The target is a YidB family protein from Pseudomonadota.

Target sequence: MGLFDGLAGQMIGKILEQQGGTVGRLFAVAQDLVQQNGGLAGLLKKFQEAGFDEQVTSWLGDGENLPITQEQVLATIGQGPIADLAEKFGLSSEEISSGLAQWLPEAVNHLSENGKLID

Starting binder: MSEEFQKEVARLLIELYSTVVKLMNRGSSKEEFREKLREFRDKMESHISSYPPEFRRRFRLYIREFLIDLLGLIEDYPEAREAILELIEELKD

Folding the sequences together gives this model.
Amino acid sequence: MGLFDGLAGQMIGKILEQQGGTVGRLFAVAQDLVQQNGGLAGLLKKFQEAGFDEQVTSWLGDGENLPITQEQVLATIGQGPIADLAEKFGLSSEEISSGLAQWLPEAVNHLSENGKLID
Amino acid sequence: MSEEFQKEVARLLIELYSTVVKLMNRGSSKEEFREKLREFRDKMESHISSYPPEFRRRFRLYIREFLIDLLGLIEDYPEAREAILELIEELKD
Repeated sequence: MGLFDGLAGQMIGKILEQQGGTVGRLFAVAQDLVQQNGGLAGLLKKFQEAGFDEQVTSWLGDGENLPITQEQVLATIGQGPIADLAEKFGLSSEEISSGLAQWLPEAVNHLSENGKLID
Repeated sequence: MSEEFQKEVARLLIELYSTVVKLMNRGSSKEEFREKLREFRDKMESHISSYPPEFRRRFRLYIREFLIDLLGLIEDYPEAREAILELIEELKD
């Protein structure tokens, strides 16, 4: 029943698509990416293994969210997979990497409690 | 609509979702659901007060639409359902 891979996510995605523009498509990208990695926990592990454990830990915590850059997102996910998502959802690779960099810290923080994902 | 408005809608929907899930995970009472959902409403209204009336109505419409959808997911949680129905009515324009 998760935000990115369950019914609630489908409902949010539908509402965001009603607005038009890029935000609904970026949410759909996030859903696809989360599913490709075995869930949000799997995606976060990918960032940790890429060297961004401090950032992931901060997003899960109650303190200040450390930023991540679009270059760090691209390095973690890979240029090829990002280009595939760009083609699939009608976005540029820059829109995807920048959008994920902006969204991930806050989204993960909302979906965490006591240092752990709630979903 | 502007990208900023769209991002704020997404943020509010995610925050609302996380609020409901946390309350459900805790086994919260109806009174706790009411309290936390009204805290969300007050926070949302304060945040959107800087937008023109047309945009404020659109925020409420989207939040209300999501709350209606949530009722279908939580059929077995009477405590949450009553609080959500009250918020749906409060957001009615």

All structures and binding effects here are computed rather than measured, so experiments could disagree.

Step 1 is E3->R/L13->I. Binder E3 grazes target T22 and V23, while L13, also on helix 1, sits against target I12, I15 and L16. Predicted affinity: severely compromised. R3 makes little contact, and the new isoleucine reaches only target I12. Its branched shape probably fits this hydrophobic patch less well, though the charge reversal could contribute.

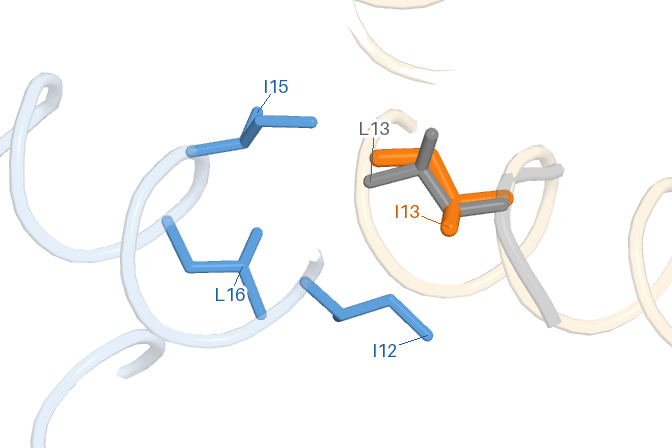
L13->I beside target I12, I15 and L16, with the old side chain gray, the new one orange and target residues blue. Throughout, dashed lines are the polar contacts of just the one model drawn; some don't hold up in repeat predictions, and the text doesn't count them.

Step 2 is K22->T/D69->A/L70->I. Binder K22 hydrogen-bonds to the backbone of target S112 and lies against E113 and I118. On binder helix 3, D69 contacts target M11, which L70 only brushes. Placed in the working design, these mutations shift predicted binding sharply for the worse. The binder cannot be placed reliably, so there are no new contacts to explain why.

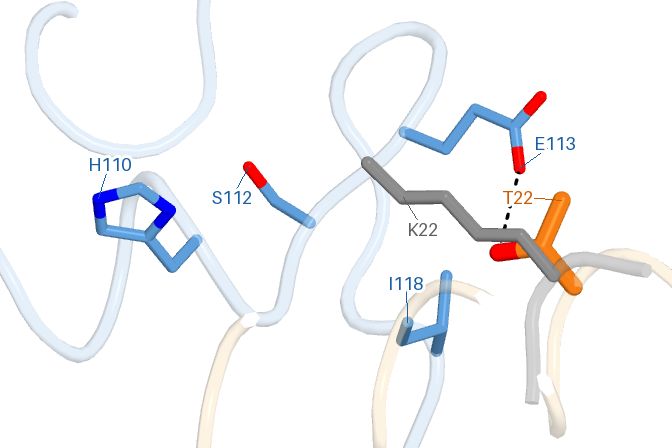
K22->T with target H110, S112, E113 and I118.

Step 3 is R26->E/E65->L. Binder R26 forms a salt bridge with target E113, and binder E65 rests on target I15 and hydrogen-bonds to Q18. The short version: much worse binding is expected. E26 puts a negative charge beside target E113, and L65 hardly reaches either former partner. Turning attraction into repulsion is a plausible cause, although it isn't tested alone.

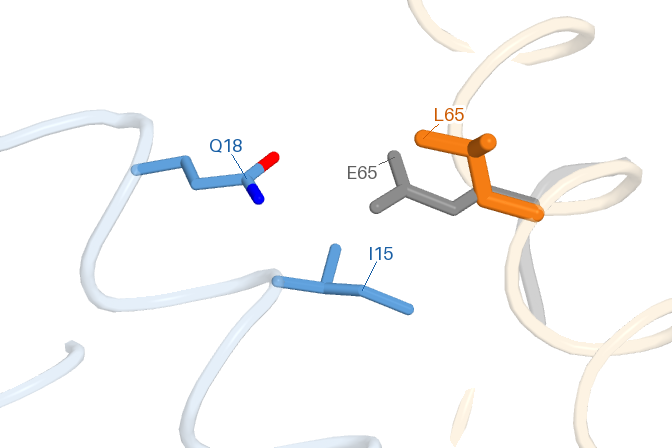
E65->L with target I15 and Q18.

Step 4 alters the binder by L13->G/K30->E. L13 covers target I12, I15 and L16, whereas K30 on helix 2 has no lasting target contact. The modelled grip loosens greatly. Glycine leaves only a faint touch on target I12, and nearby contacts rearrange. As in step 1, poorer coverage of the hydrophobic patch is a likely cost.

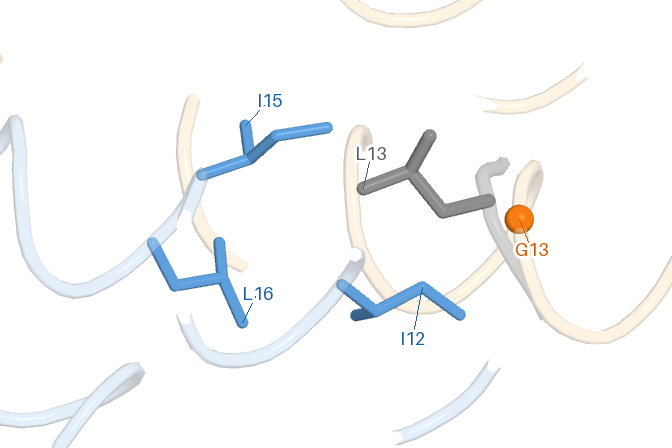
L13->G with target I12, I15 and L16.

Step 5 is E15->M/Y62->L/D69->F. Binder E15 leans on target H110, Y62 on target I15 and Q19, and D69 on target M11. Predicted affinity: improved, so all three enter the working design. Binder M15 and L62 keep the same partners, while F69 spreads across target L7, A8 and M11. An aromatic ring should suit that nonpolar surface better than a carboxylate, but the gain belongs to the trio. It comes despite binder E65 losing its hold on target I15 and Q18.

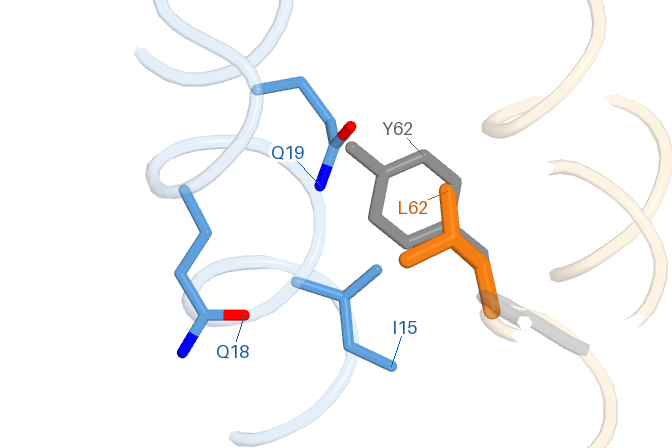
Y62->L with target I15, Q18 and Q19.

Step 6 is E3->D/F66->Y/L70->I. Binder F66 nestles among target A8, M11, I12 and I15, while E3 and L70 make little or no contact. In the working design, this set moves computed binding strongly in the wrong direction. Y66 keeps those partners and adds a hydrogen bond to the backbone of target A8, but binder S18 loses target H110. Accommodating the hydroxyl may disturb the fit elsewhere, though the other mutations are also suspects.

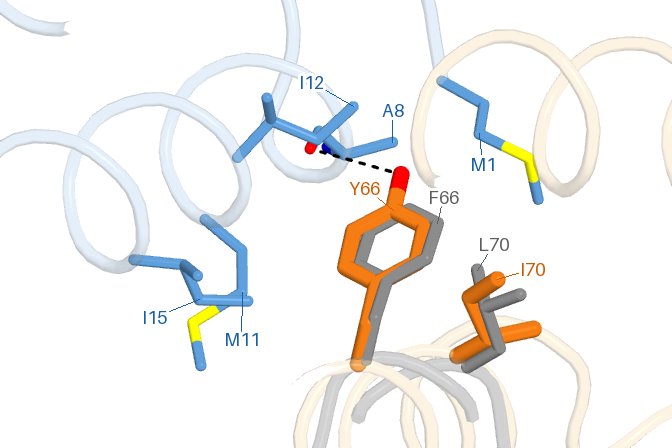
F66->Y/L70->I with target M1, A8, M11, I12 and I15.

Step 7 is L13->M/E65->P. Binder L13 now contacts target I12 and I15, and E65 skims target M11, I15 and Q18. In short, predicted binding is worse. M13 adds target L16, but binder Y17 loses target M1 and G2. Proline lacks the backbone NH that a helix needs and may distort helix 3, so methionine isn't necessarily at fault.

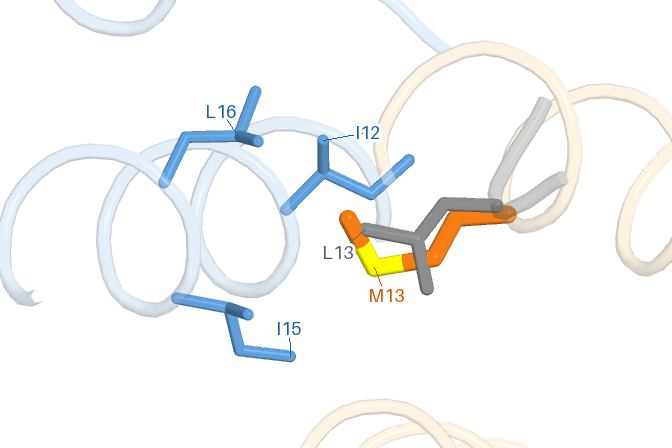
L13->M with target I12, I15 and L16.

Step 8 changes the binder by K7->D/R11->H. K7 hydrogen-bonds to target Q102 and lies on W103, while R11 forms a salt bridge with target E106. The predicted grip loosens. D7 only grazes target V23 and W103, and H11 touches target E106 without the salt bridge. Shorter reach and lost positive charge probably both matter.

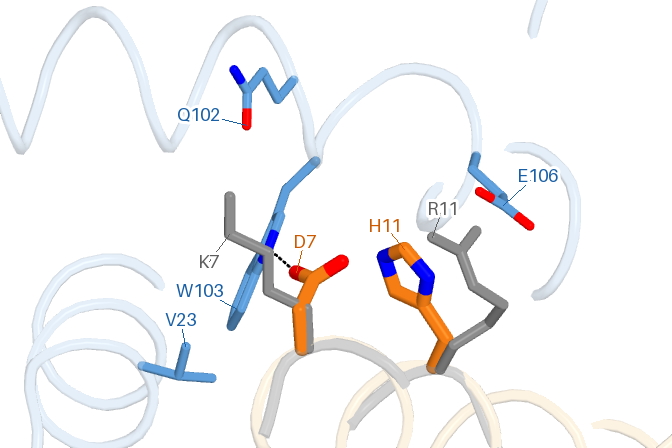
K7->D/R11->H with target V23, Q102, W103 and E106.

Step 9 is S18->K/I74->L. Binder S18 sits against target H110 and hydrogen-bonds to its backbone, while I74, in a binder loop, brushes target M1. Expected affinity: badly compromised. The binder adopts a different pose in which neither new residue keeps a target contact. Lysine may be too long for the space serine occupies.

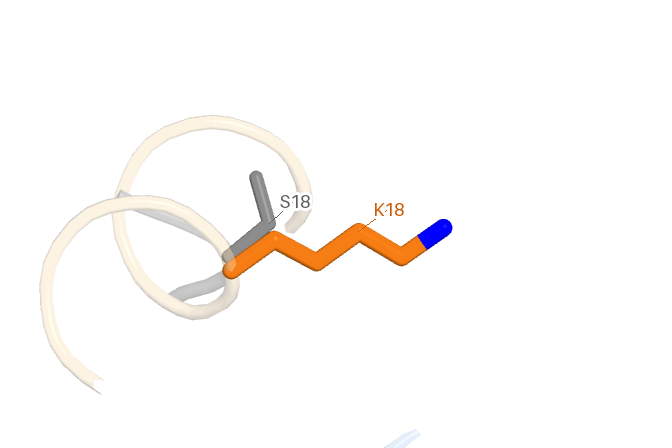
S18->K, with the earlier binder overlaid on this variant's pose and no target residue near enough to draw.

Step 10 is Q6->E/I14->M/R26->M. Binder Q6 contacts target Q19, V23 and the G20 backbone, I14 touches target L3 and H110, and R26 pairs with target E113. Added to the working design, these shift predicted binding unfavorably. E6 bonds to the backbone of target G21 instead, and M14 gains target W103 and A107, but M26 has no steady partner. The extra packing may not repay the lost salt bridge.

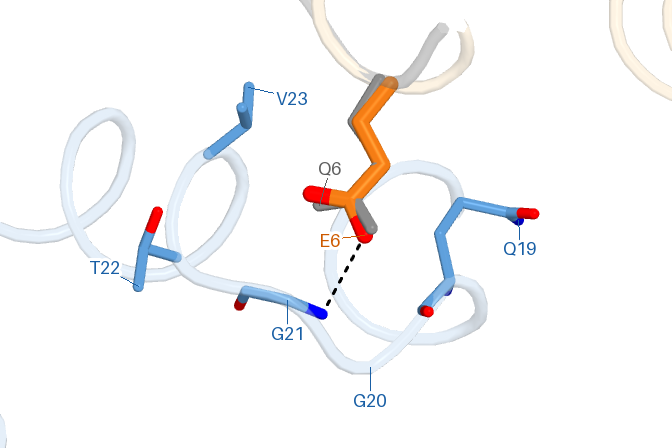
Q6->E with target Q19, G20, G21, T22 and V23.

Step 11 is K7->E/R26->I/E65->N. Binder K7 meets target Q102 and W103, R26 pairs with target E113, and E65 is peripheral. The short version: far weaker predicted binding. E7 keeps only target W103, and I26 and N65 make no lasting contact. Removing two positive charges plausibly hurts near the target's acidic E106 and E113.

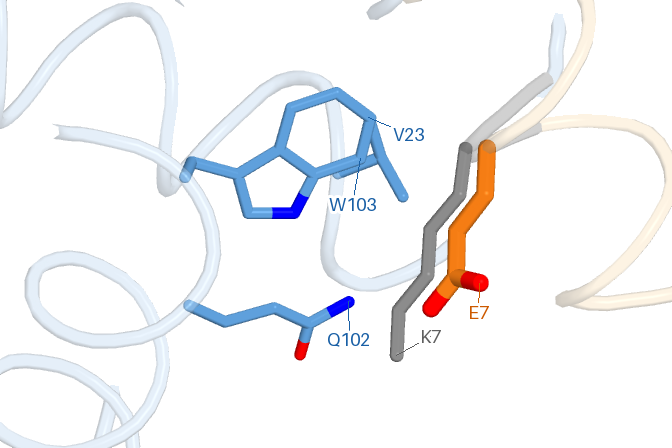
K7->E with target V23, Q102 and W103.

Step 12 alters the binder by Q6->M/Y17->F/F69->V. Q6 contacts target Q19, G20 and V23, and F69 covers target L7, A8 and M11. Binder Y17 lies among target M1, G2, L3, A8, L111 and D119, hydrogen-bonding to D119 and the L3 backbone. The computed grip becomes far looser. No reliable pose emerges, so the missing tyrosine hydroxyl and the smaller side chain at 69 are only candidate explanations.

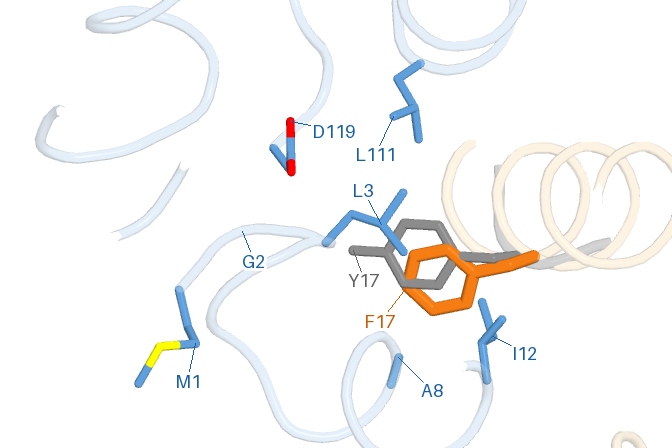
Y17->F with target M1, G2, L3, A8, I12, L111 and D119.

Step 13 is Q6->G/K7->F. Binder Q6 rests on target Q19 and V23 and bonds to the G20 backbone, while K7 bonds to target Q102 and touches W103. Predicted affinity: improved, and both mutations are carried forward. F7 settles against target V23, L26 and W103, G6 makes only light contact, and binder E3 now hydrogen-bonds to target T22. The ring probably suits this hydrophobic cluster, and glycine may let the helix approach more closely, but their contributions can't be separated.

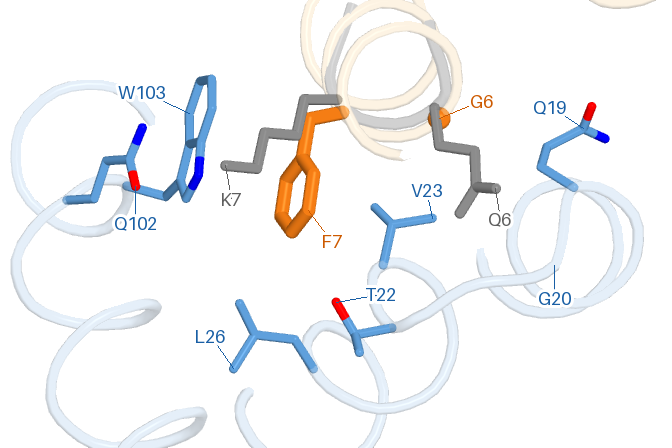
Q6->G/K7->F with target Q19, G20, T22, V23, L26, Q102 and W103.

Step 14 is P52->S/E79->P. Neither binder residue, in a loop and helix 4 respectively, has a steady target partner. Placed in the working design, the pair leaves predicted binding about where it was and is not kept. The replacements also stay off the target, which probably explains the indifference.

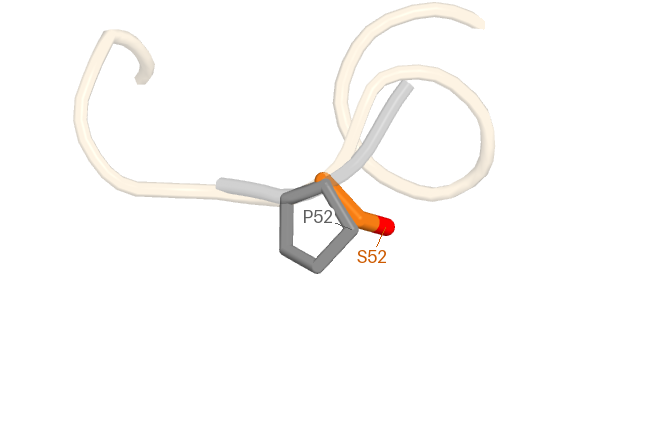
P52->S, with no target residue close enough to draw.

Step 15 is S18->G/E65->Q. Binder S18 bonds to the backbone of target H110, and E65 skims target M11 and Q18. In brief, little change in binding is expected, and the working design stays. G18 and Q65 touch only lightly, while binder I14 gains target L3 and A107. Read alongside step 9, this suggests that small size matters more at 18 than the hydrogen bond.

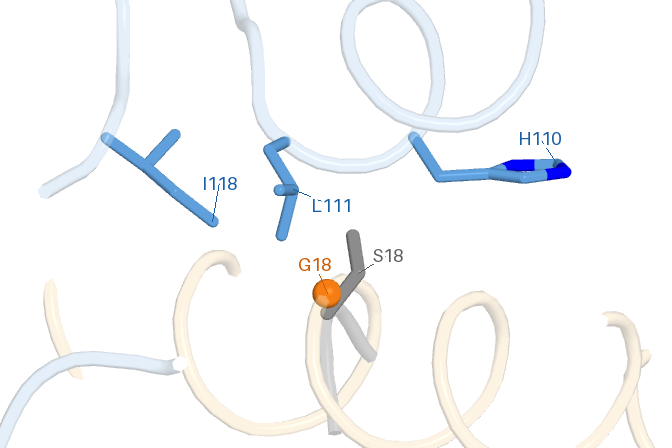
S18->G with target H110, L111 and I118.

Step 16 changes the binder by E3->D/L62->F/F66->A. E3 engages target G21 and T22, L62 touches target I15, and F66 covers target M11, I12 and I15. The modelled grip weakens greatly. D3 retains only a bond to the backbone of target T22, F62 adds target Q18 and Q19, and A66 reaches just target M11. A ring at 62 seemingly cannot make up for the losses at 66 and 3.

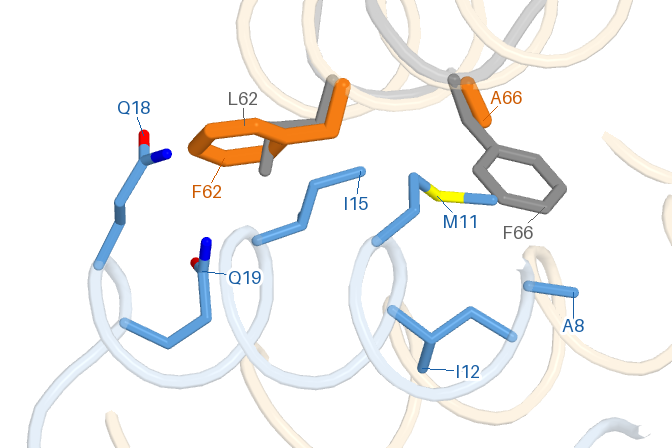
L62->F/F66->A with target A8, M11, I12, I15, Q18 and Q19.

Step 17 is V9->M/Y17->I. Binder V9 touches target L16. Binder Y17 contacts target M1, G2, L3, A8 and L111, bonding to the M1 and L3 backbones. Predicted affinity: heavily compromised. M9 keeps target L16, but I17 holds only target L3 and A8, without hydrogen bonds. Together with step 12, this points toward a need for tyrosine's reach and hydroxyl.

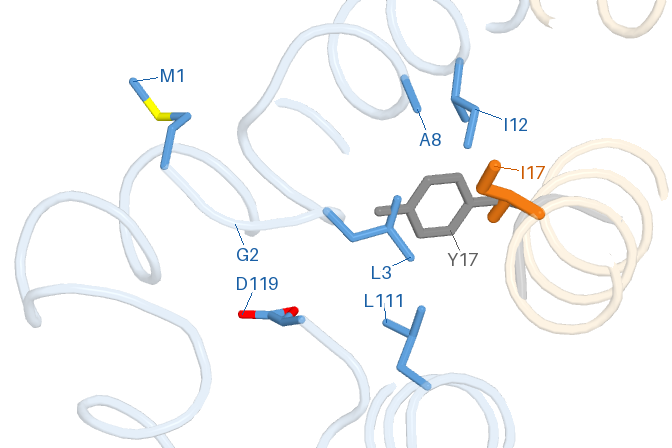
Y17->I with target M1, G2, L3, A8, I12, L111 and D119.

Step 18 is E8->M/R11->K. Binder E8 has no regular partner, while R11 lies on target W103 and pairs with E106. In the working design, these leave computed binding essentially unchanged and are not adopted. M8 stays off the target and K11 preserves the salt bridge. Given the histidine in step 8, positive charge looks like the useful feature.

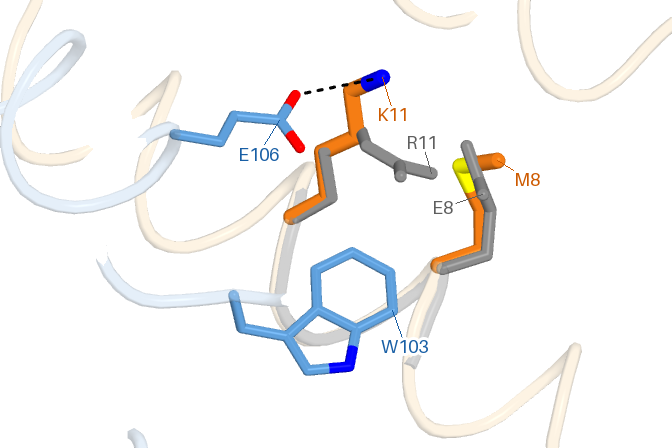
E8->M/R11->K with target W103 and E106.

Step 19 is E3->D/V9->Q. Binder E3 hydrogen-bonds to both the backbone and side chain of target T22, and V9 rests on target L16. The short version: worse predicted binding. D3 keeps only the side-chain bond, and Q9 leaves target L16 to bond with Q19. That polar contact may not offset the shorter acid and lost hydrophobic packing.

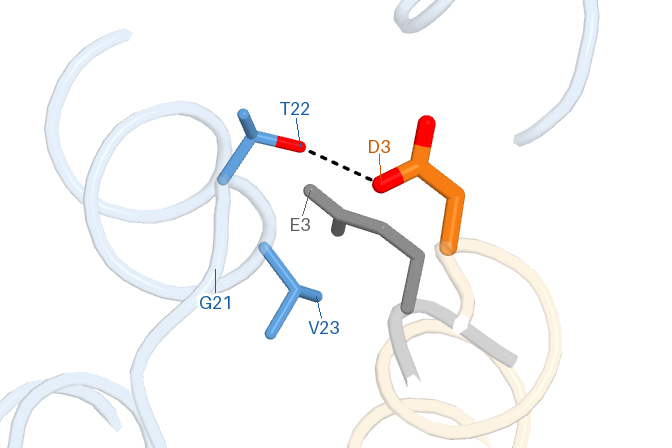
E3->D with target G21, T22 and V23.

The best design overall is the one from step 13, carrying Q6->G/K7->F/E15->M/Y62->L/D69->F. It is predicted to bind far better than the start, with a confidently modelled interface.

Final binder: MSEEFGFEVARLLIMLYSTVVKLMNRGSSKEEFREKLREFRDKMESHISSYPPEFRRRFRLLIREFLIFLLGLIEDYPEAREAILELIEELKD

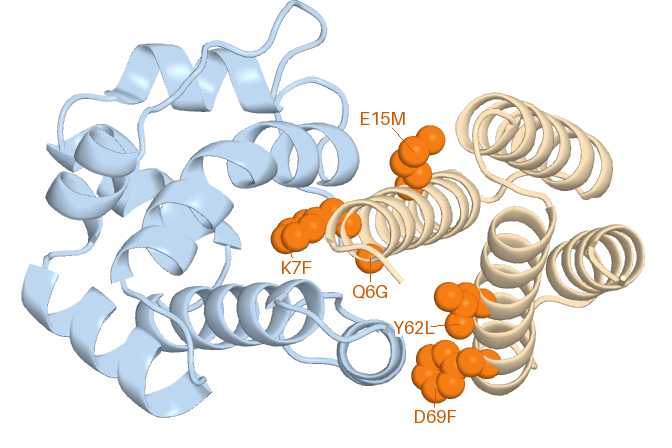
The final complex, with the target pale blue, the binder pale orange and side chains that differ from the start as orange spheres.

For this target, the predictions favor a broad hydrophobic face on binder helices 1 and 3, although every step combines mutations, so individual preferences are inferred. They favor phenylalanine at 7 against target V23, L26 and W103, leucine at 13 against target I12 and I15, and phenylalanines at 66 and 69 along the target helix from L7 to I15. Nonpolar binder residues at 9, 10, 14, 15, 62 and 73 fill out that face.

Around it, they favor tyrosine at 17 for the target's N-terminal backbone, glutamate at 3 for target T22, arginine or lysine at 11 for target E106, and binder K22 and R26 near target E113. Small residues suit binder positions 6 and 18. They argue against shrinking 13, 17, 66 or 69, adding a hydroxyl at 66, putting an acid at 7, losing the positive charge at 11 or 26, placing a long side chain at 18, or introducing proline into helix 3.